# Antibody variants against a putative Se/S carrier protein-like domain

The target was a putative Se/S carrier protein-like domain-containing protein from Eubacteriales, or possibly one domain of it.

Target sequence: MEACYYLLTFDRSQSALSAERVLRPRVPVQVMPTLRQLSVSCGISLRVEREHYPALAAALRDALLSPEEYRLYYVDHTQIKEMKEG

The binder was an antibody Fv, with its heavy chain (HC) and light chain (LC) each numbered sequentially.

Starting sequences: VH: EVQLVQSGAEVKKPGESLKISCKGSGYTFTDYLLGWVRQMPGKGLEWMGDIFPKISFTTYSEKFKVQVTISADKSISTAYLQWSSLKASDTAMYYCARPEYGASGDAIDAIEYWGQGTLVTVSS VL: DIVMTQTPLSLSVTPGQPASISCRSSQSLVSRGGLTLLHWYLQKPGQSPQLLIYKVSNRLSGVPDRFSGSGSGTDFTLKISRVEAEDVGVYYCSQFVTKTTTFGQGTKVEIK

The site centred on a target helix carrying S13, Q14, L17, S18, E20 and R21. Beside it lay a charged loop (D11, R12) and a hydrophobic patch of strand residues (V31, M32, P33, I44). Every structure and outcome here was computed, and none was measured.

## 1. LC L37Y

Set against the starting design, the LC L37Y variant was a stronger predicted binder. The leucine had rested against target R12; tyrosine kept that contact and added a hydrogen bond, plausibly suiting an arginine's mix of hydrocarbon and polar groups. Elsewhere, HC K54 gained a salt bridge to target E20. This design became the incumbent, the base for further mutation.

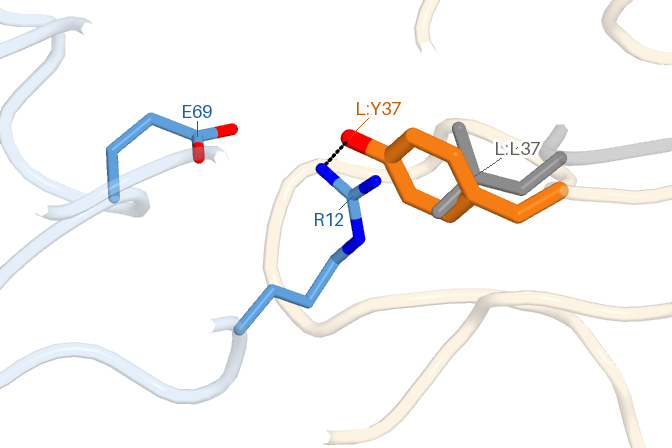
LC L37Y beside target R12 and E69, with the old side chain gray, the new one orange and target residues blue. Throughout, dashed lines are the polar contacts of just the one model drawn; the text follows the consensus of the predictions, so the two can differ.

## 2. HC L33D/LC F96Y

Once HC L33D/LC F96Y was introduced, the Fv became a much weaker predicted binder. HC L33 had touched target L17, while LC F96 met Q14 and made a backbone hydrogen bond to R12. The variant could not be placed reliably. A charge beside L17 may have been costly, but neither mutation was tested alone.

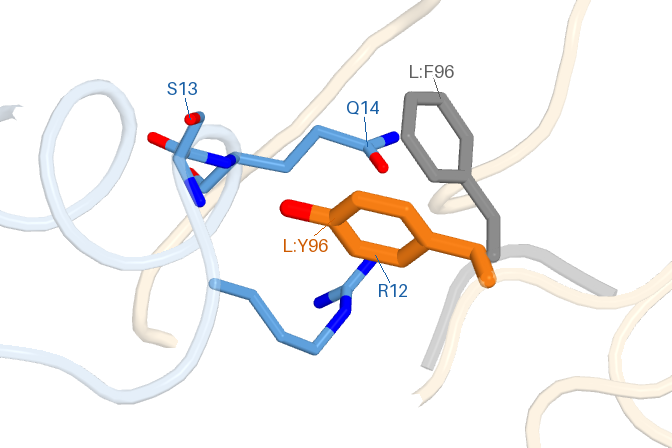
LC F96Y, laid onto the incumbent's pose, with target R12, S13 and Q14.

## 3. LC Y37M

When LC Y37M was introduced into the incumbent, predicted binding declined sharply. Tyrosine had lain against target R12 and hydrogen-bonded to it, whereas methionine yielded no dependable complex. A flexible side chain lacking both ring and hydroxyl probably supported the arginine less well.

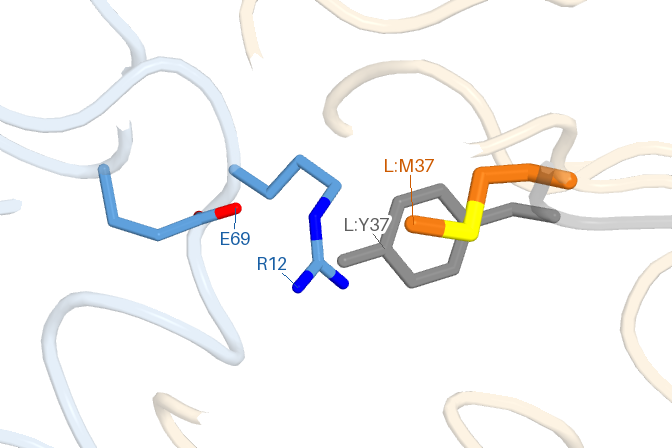
LC Y37M with target R12 and E69.

## 4. HC F52L/F57K

In the presence of HC F52L/F57K, modelled binding appeared enhanced. HC L52 kept the phenylalanine's contacts with target L17 and I44 but not V31, and HC K57 kept G43 while releasing P33 and I44. HC K54 now reached target V31, HC L33 reached S13, and HC D31 lost its salt bridge to R24.

Removing bulky rings may have let the loop settle better, though neither mutation can be credited separately. The pair was carried forward.

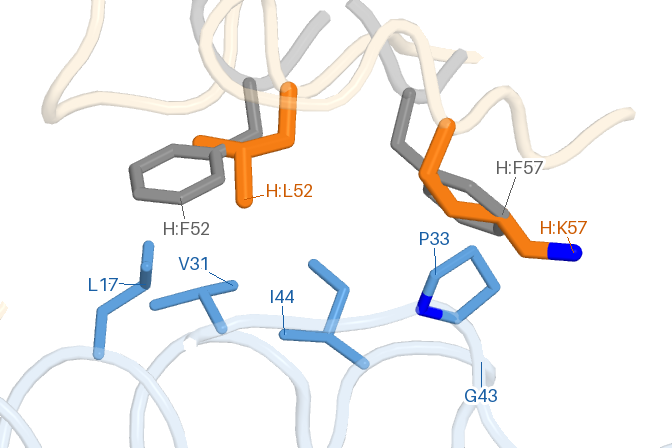
HC F52L/F57K with target L17, V31, P33, G43 and I44.

## 5. LC F96D

When LC F96D was put into the binder, predicted affinity rose. Phenylalanine had leaned on target Q14. Aspartate hydrogen-bonded to it instead, kept the backbone hydrogen bond to R12 and added a salt bridge with that arginine. HC L33 also gained contact with target Q14 and L17, and HC P99 with Q14.

A carboxylate probably suited this spot because arginine and glutamine both donate hydrogen bonds, which a phenyl ring accepts poorly. This design became the incumbent.

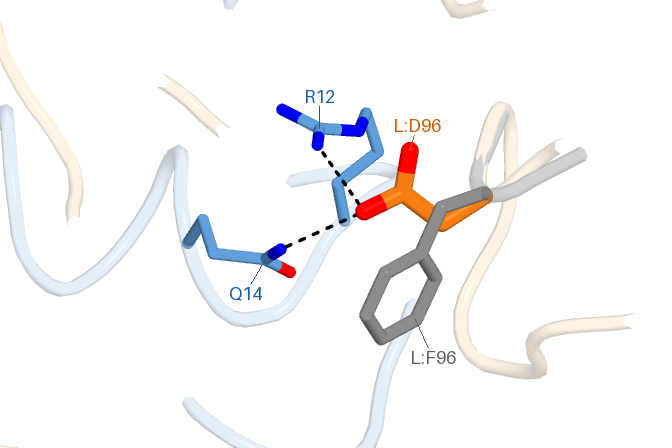
LC F96D with target R12 and Q14.

## 6. HC D31F/LC Y37P

With HC D31F/LC Y37P, the Fv was predicted to bind far less tightly. HC D31 had only grazed target L17, and LC Y37 had rested on R12. No trustworthy arrangement emerged for the variant. Proline removes the aromatic ring and constrains the backbone, but either mutation could have been responsible.

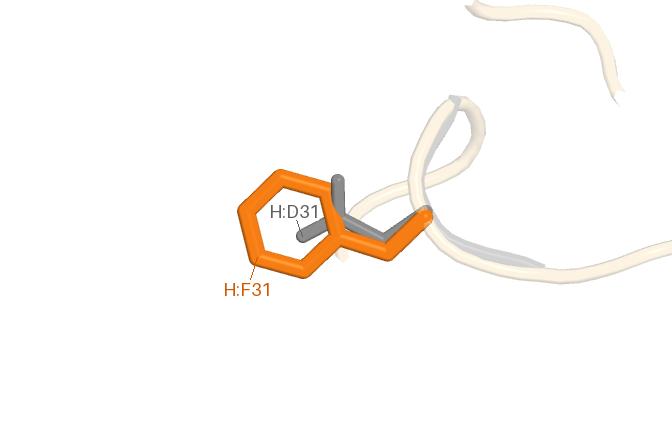
HC D31F, laid onto the incumbent's pose, with no target residue close enough to draw.

## 7. HC D31F

The HC D31F variant, set against the incumbent, was a far weaker predicted binder even with LC Y37 intact. Like aspartate, phenylalanine merely brushed target L17. The losses lay in CDR-H3: the HC E100 salt bridge to target R21, and backbone hydrogen bonds from HC Y101 to R21 and HC A103 to S18. This suggested an indirect effect.

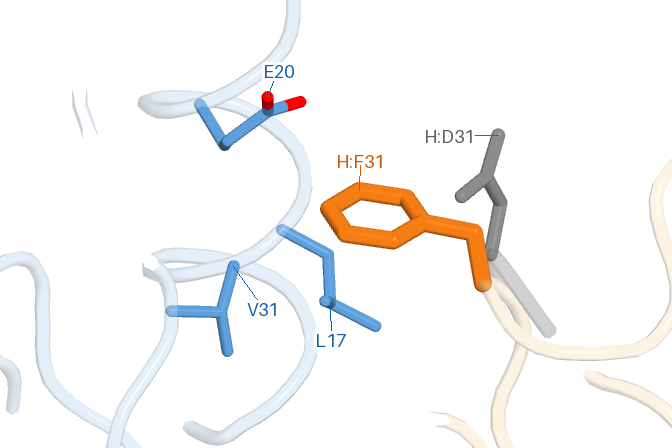
HC D31F with target L17, E20 and V31.

## 8. HC L33H/G102Q

Once HC L33H/G102Q was introduced, the Fv became a far weaker binder in the prediction, with no reliable placement. HC L33 had nestled against target S13, Q14 and L17, and HC G102 had made a backbone hydrogen bond to S18. Either replacement might have crowded the helix, but their effects were not separated.

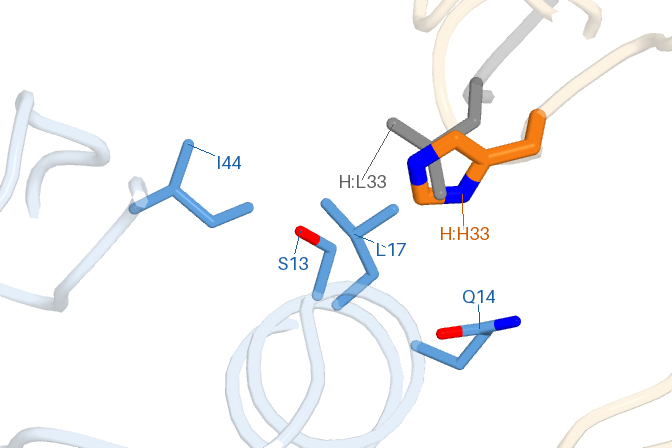
HC L33H with target S13, Q14, L17 and I44.

## 9. HC D31M

When HC D31M entered the incumbent, computed binding declined steeply. Methionine skimmed target E20 as well as L17. HC K54 lost target V31 and HC A103 lost its bond to S18, although LC K99 gained a backbone-to-backbone hydrogen bond with D11. As with phenylalanine, a hydrophobic group apparently found little to bury against here.

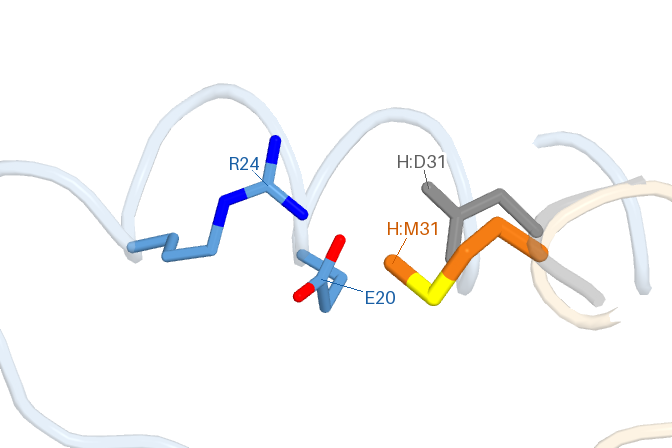
HC D31M with target E20 and R24.

## 10. HC D31I/LC Y37W

In the presence of HC D31I/LC Y37W, predicted binding was greatly diminished. Isoleucine still only grazed target L17, and tryptophan kept tyrosine's contact with R12. The HC K54 contact with target V31 and the HC A103 bond to S18 disappeared again. The resemblance to design 9 pointed toward HC position 31, without clearing the tryptophan.

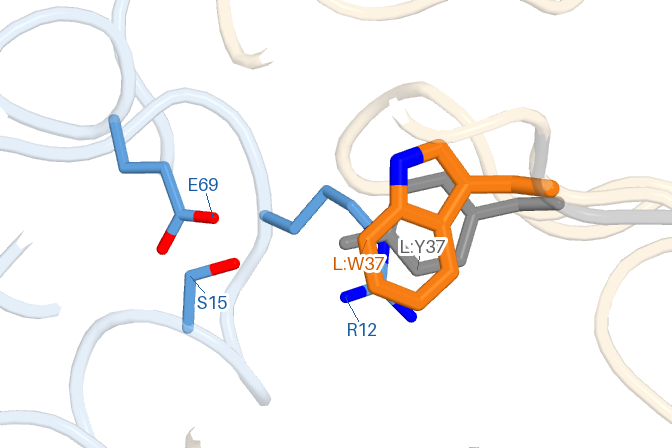
LC Y37W with target R12, S15 and E69.

## 11. LC V97P

Putting LC V97P into the binder made predicted affinity fall sharply. Valine and proline both scarcely reached target R12, so the contacts did not explain the result. Proline may have strained the backbone next to LC D96.

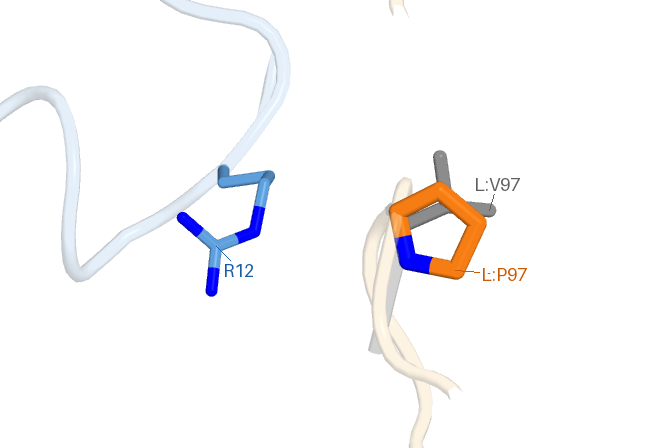
LC V97P with target R12.

## 12. HC Y101V/D109E

With HC Y101V/D109E, the Fv was expected to bind about as tightly, and the incumbent stayed. Valine retained contact with target L17, S18 and R21, but lost Q14 and the backbone hydrogen bond to R21. Glutamate preserved the salt bridge to target R12.

The HC E100 bridge to target R21 and the HC A103 bond to S18 also vanished. Design 7 had lost the same bonds, so those losses alone probably did not explain its decline.

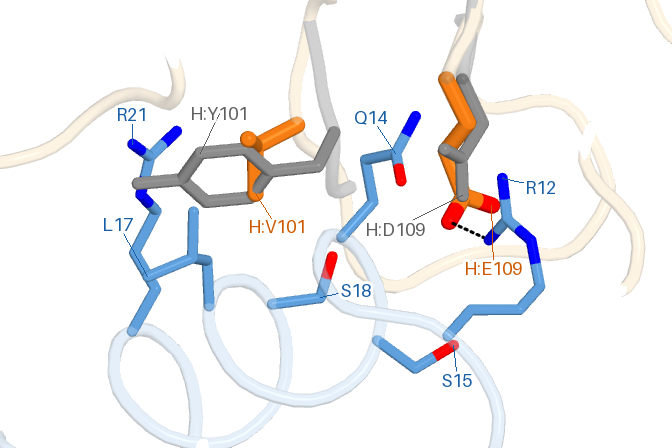
HC Y101V/D109E with target R12, Q14, S15, L17, S18 and R21.

## 13. LC V97S

The LC V97S variant was predicted to be roughly equivalent to the incumbent and was not kept. Serine lightly touched target D11 and R12, where valine had brushed only R12. This tolerance suggested that proline's cost came from its backbone constraints more than from losing valine.

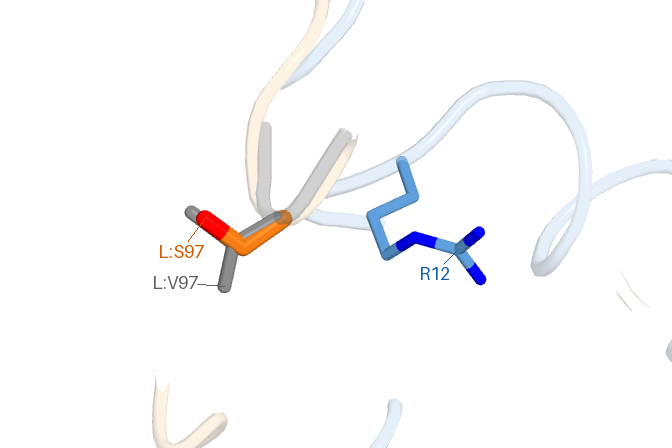
LC V97S with target R12.

## 14. LC L35I

Once LC L35I was introduced, modelled binding became neither clearly tighter nor weaker. Neither isomer made lasting contact with the target, which fit a neutral result. LC K99 gained a backbone hydrogen bond with target D11 to no evident benefit, and leucine was retained.

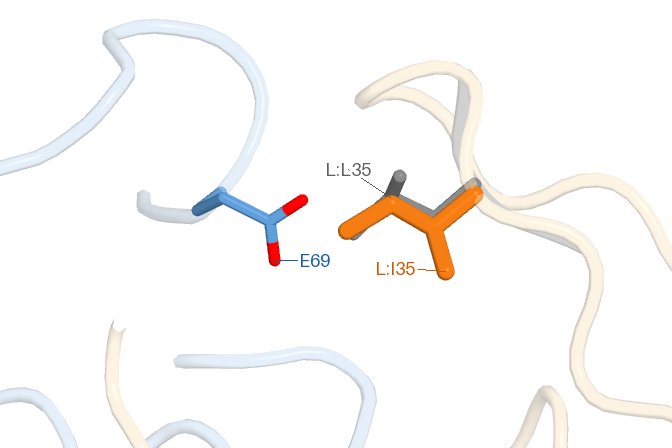
LC L35I with target E69.

## 15. HC E100Q

When HC E100Q was introduced into the incumbent, predicted binding declined. Glutamate had formed a salt bridge with target R21, while glutamine, similar in size but uncharged, found no steady partner. HC D109 also lost its bridge to target R12, HC L33 its contact with Q14, and HC A103 its bond to S18. The charge may therefore have helped position the surrounding loop.

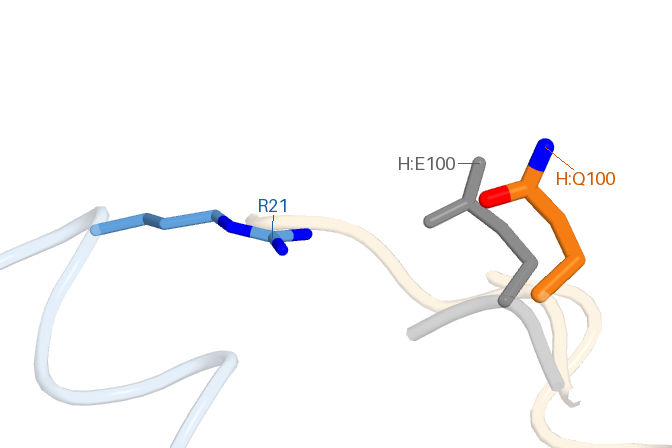
HC E100Q with target R21.

## 16. HC Y32T

In the presence of HC Y32T, computed binding appeared diminished. Threonine hydrogen-bonded to target R21 just as tyrosine had, but HC E100 lost its bridge to R21 and HC A103 its bond to S18. Design 12 had tolerated those losses, so the explanation remained incomplete; the ring may have braced neighbouring residues.

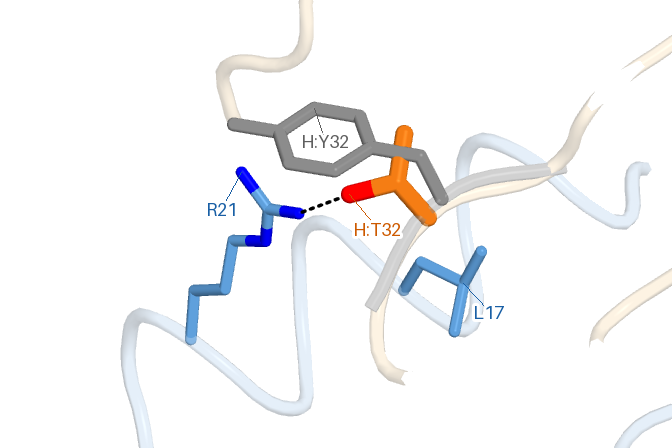
HC Y32T with target L17 and R21.

## 17. LC R32M

When LC R32M was put into the binder, predicted affinity fell steeply. Arginine had formed a salt bridge with target D11 and a hydrogen bond to the backbone of E68, despite lying near the like-charged R71. Methionine simply rested on E68. The polar bonds were apparently worth more than any relief from repulsion.

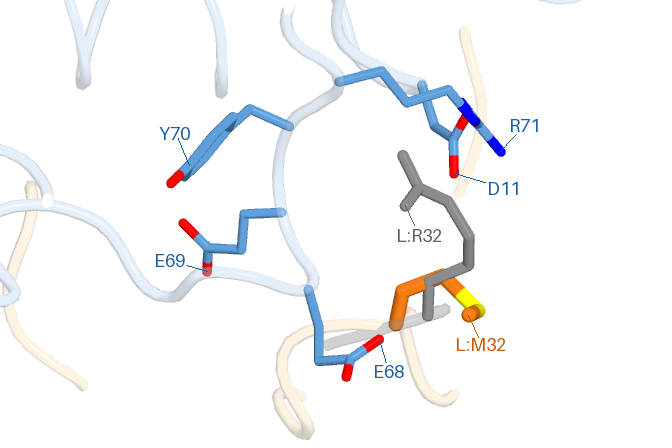
LC R32M with target D11, E68, E69, Y70 and R71.

## The overall best design

Design 5 remained the incumbent, carrying HC F52L/F57K and LC L37Y/F96D. Its predicted binding was far better than the start's, and its interface was modelled with confidence.

Final sequences: VH: EVQLVQSGAEVKKPGESLKISCKGSGYTFTDYLLGWVRQMPGKGLEWMGDILPKISKTTYSEKFKVQVTISADKSISTAYLQWSSLKASDTAMYYCARPEYGASGDAIDAIEYWGQGTLVTVSS VL: DIVMTQTPLSLSVTPGQPASISCRSSQSLVSRGGLTYLHWYLQKPGQSPQLLIYKVSNRLSGVPDRFSGSGSGTDFTLKISRVEAEDVGVYYCSQDVTKTTTFGQGTKVEIK

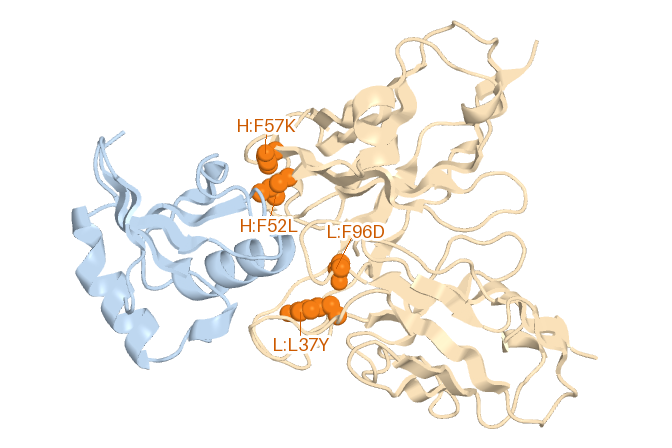
The final complex, with the target pale blue, the binder pale orange and side chains that differ from the start as orange spheres.

## What this target wants from a binder

Around target D11, R12 and Q14, the predictions favored complementary polar chemistry: arginine at LC 32, aspartate at LC 96 and tyrosine at LC 37. Either acid at HC 109 could bridge to R12.

Along the target helix, they favored tyrosine at HC 32 and glutamate at HC 100, both facing R21. Leucine at HC 33 and glycine at HC 102 seemed worth keeping, though each was changed only in a pair. Tyrosine or valine could cover the helix from HC 101. Toward the strands, leucine at HC 52 together with lysine at HC 57 was preferred to the phenylalanines, while the untested HC K54 and I55 supplied further contact.

The predictions argued against methionine at LC 32 or 37, proline at LC 97, and hydrophobic replacements for HC D31. Those last two positions hardly touched the target, so sparse contact did not make a residue safe to mutate.